Scientist: The target's only tryptophan sits in a loop at the site, in the company of several other aromatic residues. The protein is a bacterial glutamine amidotransferase domain-containing protein, and its partner is a 64-residue minibinder.

The target sequence is: MMLIIDNYDSFTYNIVQYIKMLGIEPIVIKNDDLALDEIKSLNFERIILSPGWGNPDNSGVTMDVIDFYKDKCPILGVCLGMQCICKYFGAGIIKAPEPFHGKNSQIFFNDDFCLFKGLKQGFSAARYHSLMVSNTTDDIIITASTKDNIPMAVEIKGKKIYGVQFHPEAILTENGIEIFNNFISIP

The starting binder is: MNEILEILRERGVESYEELYDFLKELLEENGIDSALLREMIYYARMVIEYEDEGDFEDFYEYFQ

Predicted complex (target, then binder):
């Protein structure tokens, strides 16, 4: 089924609500609730990695879940979840020049990015992050940015693995539910 | 009209510490649980954690 890894973040509730509105009952597990072997034994068909407080080095089983499932099913990382994906594939995770807390940015994206199908160029998205991705590798395709070139979405080359830095689950992100709808529609 | 914002103004909440405490009380003690309330809690936590120097009125403007 669908797994949501909860990195102890109140925004996980919003993700769960959108997934339920799309007709899916996800299995929600905190990043330290189950042993990795238990998670591996479940046959998850999609995985969402939630936002969280802190950085990828303190994300419980999240990095190990990426490692095991990276070639098995689609994975979407939100905020901290994106940072975990990018770190797994060799990117740097650094402090942003200034923290963003409840500030919207216009998002510009590659026209063929599957997660944003049906969204308008420059759509408004809520940002709540103090860390950002830097020094990406050839495996990491930046698929969206702000006007000032802050990475806002990624795709992992040759894999069904995606990340967004902004919060599509935030009420103040324009059409954020459609991003989750596009994710669940990936074959 | 955002009912949570109206309650906050009626109660005279004007600092992020008061805001965070009150929003957590609504969630944990009064059983009010919504996507909007959780987003407001996250906003307040980010401001407090990173000692953001923004105007408290920015909260109201953002969520109105």
């Amino acid at each position: 089924m669908m797994l949501i890894i909860d990195n102890y973040d109140s925004f996980t509730y919003n993700i769960v609500q959108y997934i339920k509105m799309l007709g899916i009952e996800p299995i929600v597990i905190k990043n330290d609730d189950l042993a990795l072997d238990e998670i591996k034994s479940l046959n998850f068909e999609r995985i969402i990695l939630s936002p969280g407080w802190g950085n990828p080095d303190n994300s419980g089983v999240t990095m190990d879940v990426i490692d095991f499932y990276k070639d098995k099913c689609p994975i979407l990382g939100v905020c901290l979840g994106m940072q975990c994906i990018c770190k797994y594939f060799g990117a740097g995770i650094i402090k942003a020049p200034e923290p963003f807390h409840g500030k919207n940015s216009q998002i510009f994206f590659n026209d063929d990015f599957c997660l944003f199908k049906g969204l308008k160029q420059g759509f408004s998205a809520a940002r709540y992050h103090s860390l950002m991705v830097s020094n990406t590798t050839d495996d990491i395709i930046i698929t969206a940015s702000t006007k000032d070139n802050i990475p806002m979405a990624v795709e992992i080359k040759g894999k069904k693995i995606y990340g967004v830095q902004f919060h599509p689950e935030a009420i103040l992100t324009e059409n954020g539910i459609e991003i989750f709808n596009n994710f669940i529609s990936i074959p | 009209m955002n009912e949570i914002l109206e309650i906050l103004r009626e109660r005279g909440v004007e600092s992020y510490e008061e805001l965070y405490d009150f929003l957590k009380e609504l969630l944990e003690e009064n059983g009010i649980d919504s996507a909007l309330l959780r987003e407001m809690i996250y906003y307040a936590r980010m401001v407090i954690e990173y000692e953001d120097e923004g105007d408290f009125e920015d909260f109201y403007e953002y969520f109105q």

How are edits to the binder judged?

Colleague: Everything said here about binding, structures and outcomes alike, is computed rather than measured. Each trial edits the best design so far and is compared with it, and only improvements carry forward.

Scientist: Trial 1 is M46→F, in the binder's third helix. What happens?

Colleague: Predicted affinity rises, and the edit stays. The starting binder has no reliable placement, but now F46 lies against target W53, P99, F100, H101, Y128 and H129. A rigid ring probably fits this ring-lined patch better than flexible methionine.

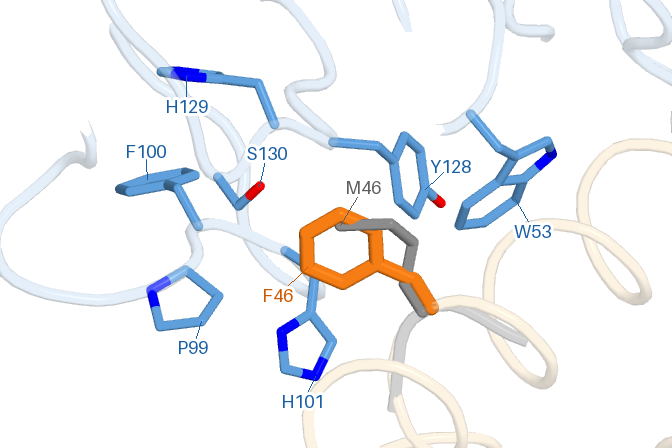
M46→F, with the old side chain gray, the new one orange and target residues in blue, including W53, F100, H101 and Y128. Only one of the repeated predictions is pictured each time, with dashes for its possible hydrogen bonds; the text counts only contacts that most of the models share.

Scientist: And F46→I, at the same position?

Colleague: That gives a predicted loss. With the ring gone, the binder's position becomes uncertain again. Isoleucine is also hydrophobic, so the patch seems to care about size and flatness too.

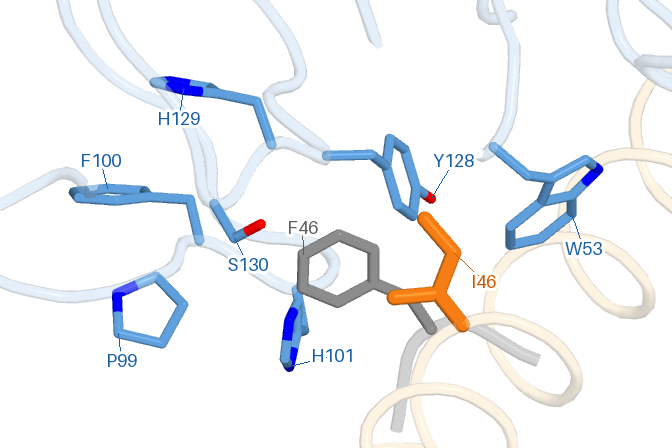
F46→I beside target W53, F100, H101 and Y128.

Scientist: Trial 3 combines Y43→E/F46→Y/Y50→F, all in helix 3.

Colleague: Predicted affinity falls sharply, and no dependable pose remains. The edits remove the binder ring lying on target H101, G102 and Y128, add a hydroxyl at position 46, and delete the one that bonds to target S130. Any of these could contribute.

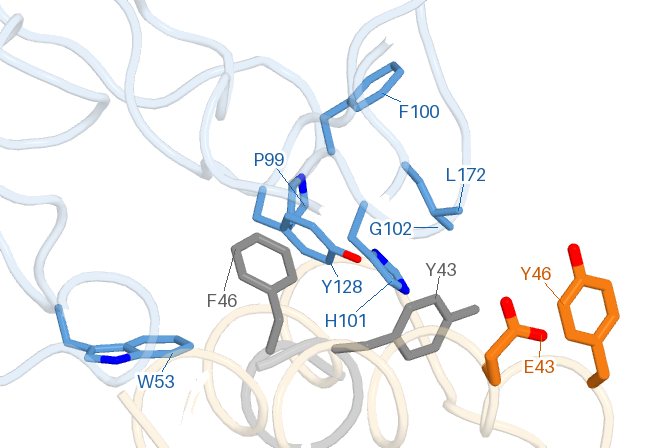
F46→Y and Y43→E, laid onto the earlier design's pose, near target W53, H101, G102 and Y128.

Scientist: What about D33→N/L36→V/E39→Q, spanning a loop and helix 3?

Colleague: A predicted loss, with the placement in doubt. Beforehand, binder D33 rests on target Y13, and binder L36 grazes target I171. Binder E39 contacts target F11 and A170 and hydrogen-bonds to the I171 backbone. Two negative charges disappear together, and this trial cannot single out a cause.

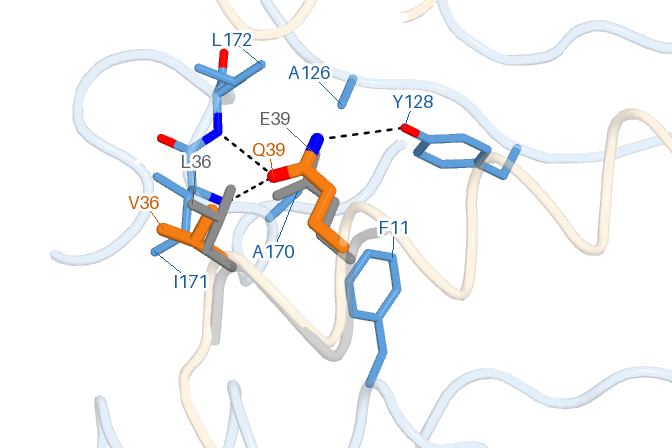
E39→Q and L36→V near target F11, A170, I171 and L172.

Scientist: Trial 5 is Y42→H, also in helix 3.

Colleague: It brings a predicted gain and joins F46. Histidine keeps tyrosine's hydrogen bond to target D9 and its contacts with target F11, W53 and Y128, while giving up packing against D9 and H167. A smaller polar ring may sit more comfortably beside the aspartate, though the contacts alone don't explain the gain.

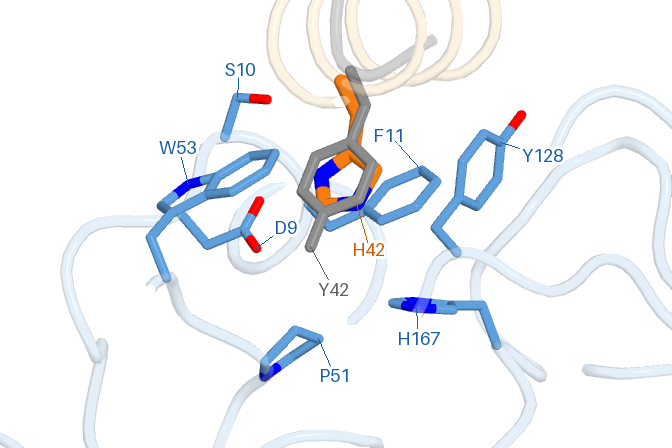
Y42→H among target D9, F11, W53, Y128 and H167.

Scientist: Further along that helix, what does E49→D do?

Colleague: Predicted affinity is essentially unchanged, so E49 stays. Either acid only brushes target W53, which may be why length matters little.

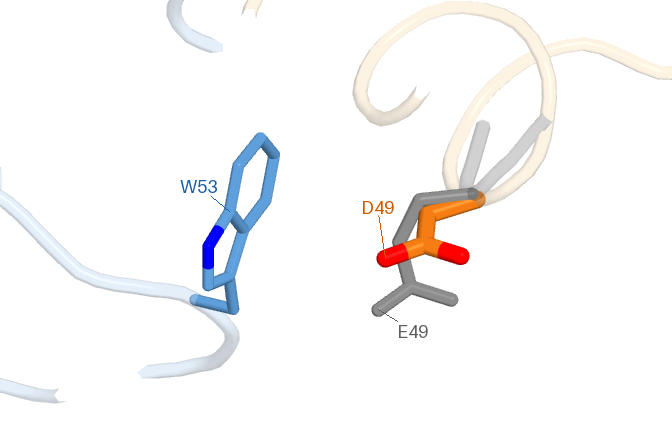
E49→D next to target W53.

Scientist: Trial 7 is D33→W/A35→V/Y62→H, in the loop, helix 3 and helix 4 respectively.

Colleague: The predicted loss is large, and the binder cannot be placed with confidence. Before the edits, the backbones of binder D33 and A35 bond to target Y13 and N14. Binder Y62 covers target G102, K103 and L172 and bonds to N104. Added bulk at the first two positions or shorter reach at the third could be responsible.

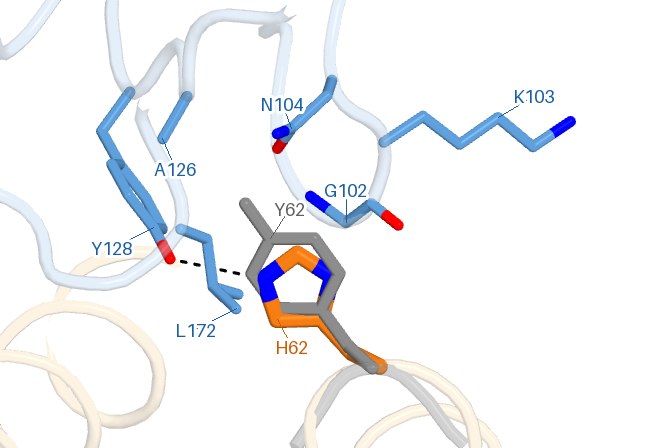
Y62→H near target G102, K103, N104 and L172.

Scientist: How does E39→H fare?

Colleague: Predicted affinity falls steeply, leaving no clear pose. In the best design so far, this glutamate hydrogen-bonds to target Y128 and to the backbone of target I171 and L172. A carboxylate can accept several bonds at once, an arrangement histidine probably cannot copy.

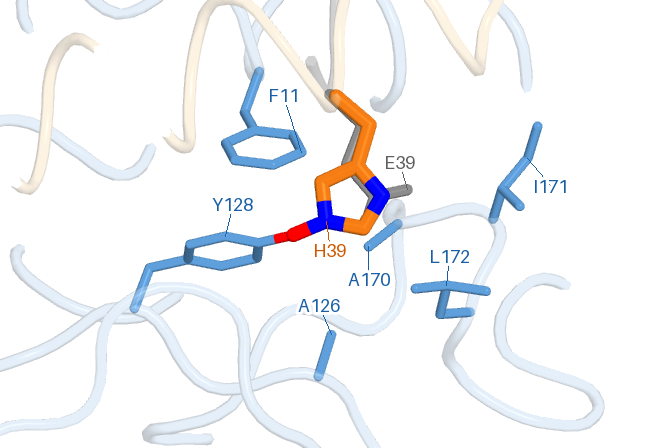
E39→H beside target Y128, A170, I171 and L172.

Scientist: And E39→P?

Colleague: Another large predicted loss, again without a trustworthy placement. Proline's side chain can make none of glutamate's hydrogen bonds, and it may also distort helix 3.

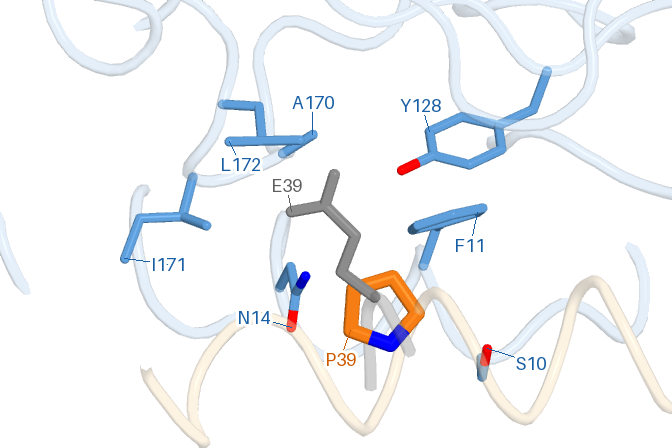
E39→P near target F11, N14, I171 and L172.

Scientist: Trial 10 is E39→I.

Colleague: Here too predicted affinity drops a long way, and the pose is unresolved. Although glutamate touches the nonpolar target residues F11 and A170, a branched hydrocarbon apparently cannot make up for its polar tip.

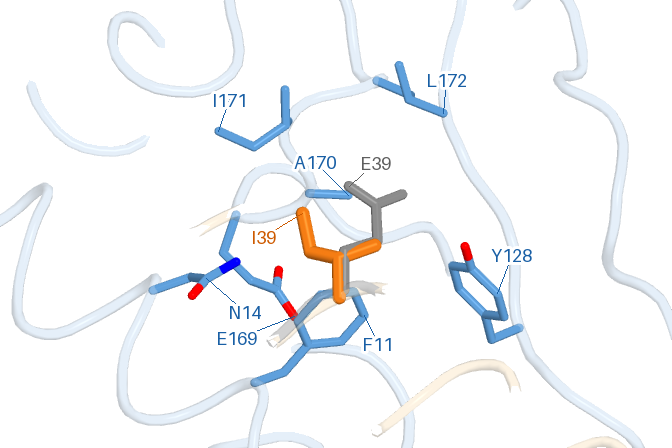
E39→I, laid onto the earlier design's pose, with target F11, A170, I171 and L172.

Scientist: What comes of Y50→E, toward the end of helix 3?

Colleague: Predicted affinity rises, so E50 is carried forward with H42 and F46. By this stage the tyrosine touches target W53, P99 and S130 without its earlier hydrogen bond. Glutamate leaves W53, keeps the other two and bonds to S130, which plausibly helps. Binder I41 also gains contact with target S10.

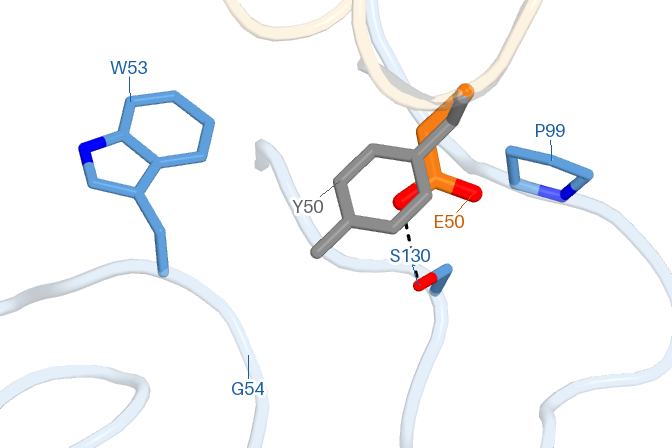
Y50→E beside target W53, P99 and S130.

Scientist: Trial 12 combines D33→I/L36→Q/F46→Y.

Colleague: That is a large predicted loss. Binder I33 still meets target Y13, and binder Q36 rests more fully on target I171. Y46 keeps phenylalanine's neighbours and adds a bond to the target H129 backbone. Elsewhere, however, binder E39 loses its bonds to target Y128 and L172, and binder E50 leaves target P99. The hydroxyl might shift the helix, but its effect isn't isolated.

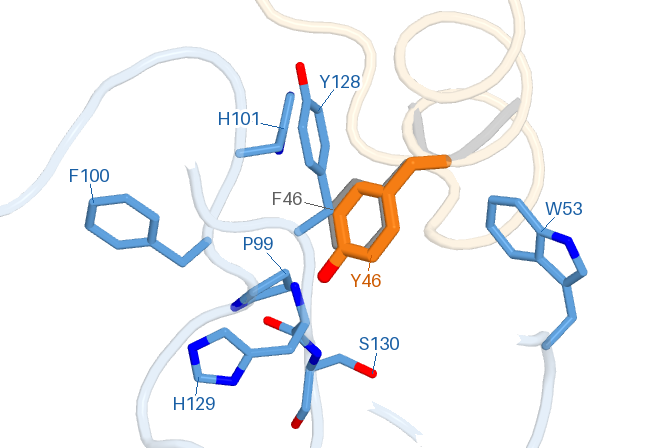
F46→Y among target W53, P99, Y128 and H129.

Scientist: What about M1→R, at the binder's N-terminus?

Colleague: Predicted affinity holds about level, and the edit is not kept. Neither residue makes lasting contact with the target.

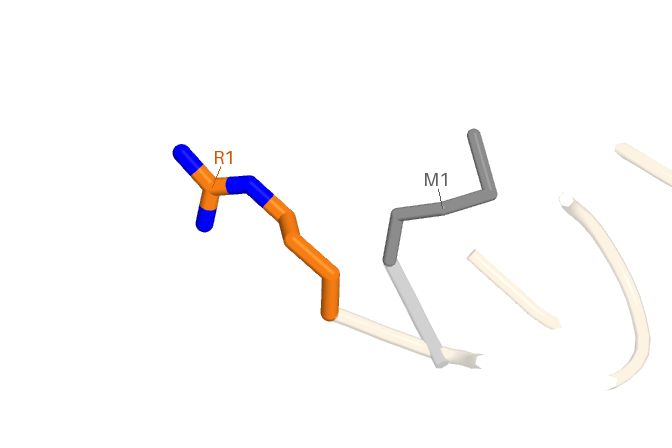
M1→R, with no target residue close enough to be drawn.

Scientist: Trial 14 is Y62→V, in helix 4.

Colleague: Predicted affinity falls heavily. Tyrosine spans target G102, K103, N104 and L172 and hydrogen-bonds to N104, whereas valine reaches only G102. Binder E39 picks up target I171, and binder I41 loses target S10. The ring's reach and hydroxyl are probably what is missed.

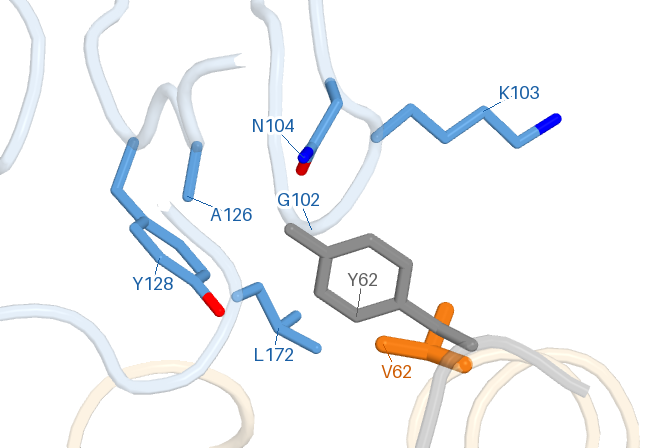
Y62→V beside target G102, K103, N104 and L172.

Scientist: Back in helix 3, how does E39→M do?

Colleague: It gives a large predicted loss and no settled pose. Methionine has comparable length and flexibility, so reach alone seems insufficient without glutamate's hydrogen bonds to the target.

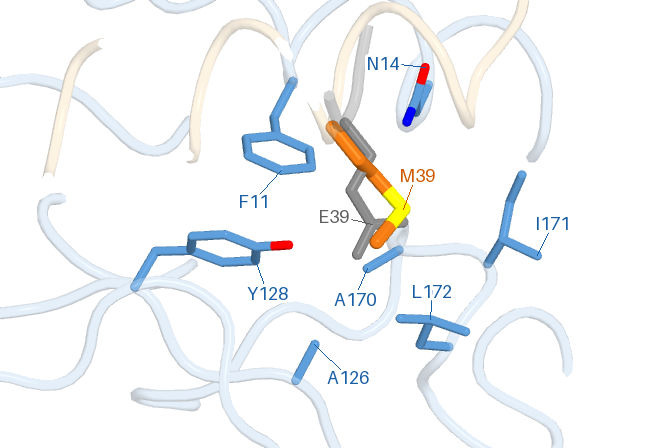
E39→M near target F11, Y128, I171 and L172.

Scientist: And E39→Q on its own?

Colleague: Predicted affinity falls, though less severely. Glutamine preserves the bonds to target Y128 and the I171 and L172 backbone. Nearby, binder L36 settles onto target I171, while at target S10 binder R38 changes its hydrogen bond and both R38 and I41 lose packing. The likely reading is that hydrogen bonding holds the pose, and a charged acceptor does it better.

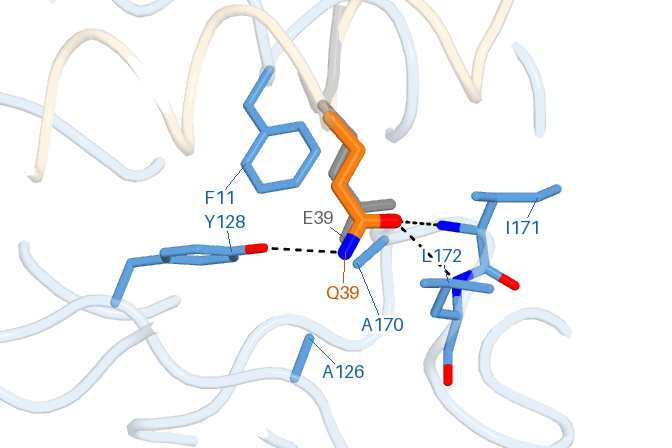
E39→Q beside target F11, Y128, I171 and L172.

Scientist: Trial 17 is K24→M/A35→M/G54→P, in helix 2, helix 3 and the following loop.

Colleague: The result is a predicted gain, and all three are kept. Binder A35 touches target I171 and bonds through its backbone to target N14. Methionine retains both and spreads across Y13, N14, Q17 and Y18 on a target helix. Binder P54 meets target H101, where glycine has no stable contact, and may stiffen the loop. Binder D52 gains a backbone bond to H101, although binder Y43 leaves that residue and E39 loses its bond to target Y128. Position 24 has no persistent contact either way. The added packing is a plausible cause, but no single edit can take the credit.

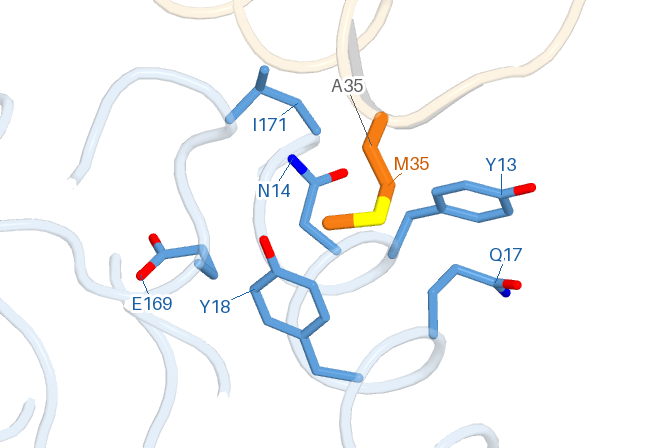
A35→M with target Y13, N14, Q17, Y18 and I171.

Scientist: What does D52→L do in that loop?

Colleague: There is no appreciable change in predicted affinity, so D52 remains. Aspartate hydrogen-bonds to target H101 through both backbone and side chain, while leucine leans on target P99 and H101. Binder E39 regains target Y128, and binder Y43 replaces V47 against H101. These exchanges may roughly cancel.

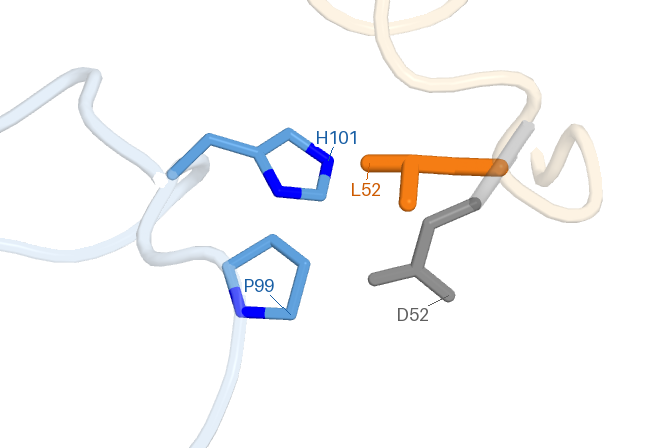
D52→L beside target P99 and H101.

Scientist: Which design is best overall?

Colleague: The one from trial 17, carrying K24→M/A35→M/Y42→H/M46→F/Y50→E/G54→P. It shows a large predicted gain over the start and a confidently modelled interface.

Its sequence is: MNEILEILRERGVESYEELYDFLMELLEENGIDSMLLREMIHYARFVIEEEDEPDFEDFYEYFQ

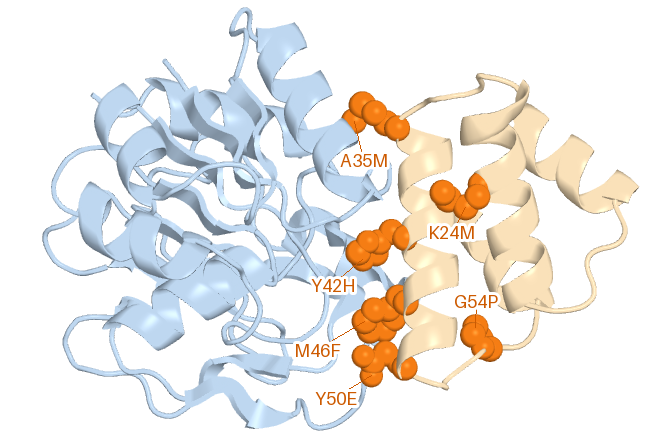
The whole final complex, with the target pale blue, the binder pale orange and side chains that differ from the start as orange spheres.

Scientist: So what does this target want from a binder?

Colleague: The predictions favor an interface carried by helix 3 and supported by helix 4. They prefer phenylalanine at binder position 46, against target W53, H101, Y128 and H129, and glutamate at 39, bonded to the target I171 and L172 backbone. Histidine at 42 suits target D9, glutamate at 50 suits target S130, and tyrosine at 62 reaches target N104. Binder M35 and P54 extend the packing, though they are supported only as a group with M24.

The substitutions tried at binder positions 1, 49 and 52 make little difference. The predictions argue against aliphatic side chains at 46, shrinking 62 to valine, and replacing E39, even with glutamine. Tyrosine at 46 also deserves caution, since it appears only in combinations with large predicted losses.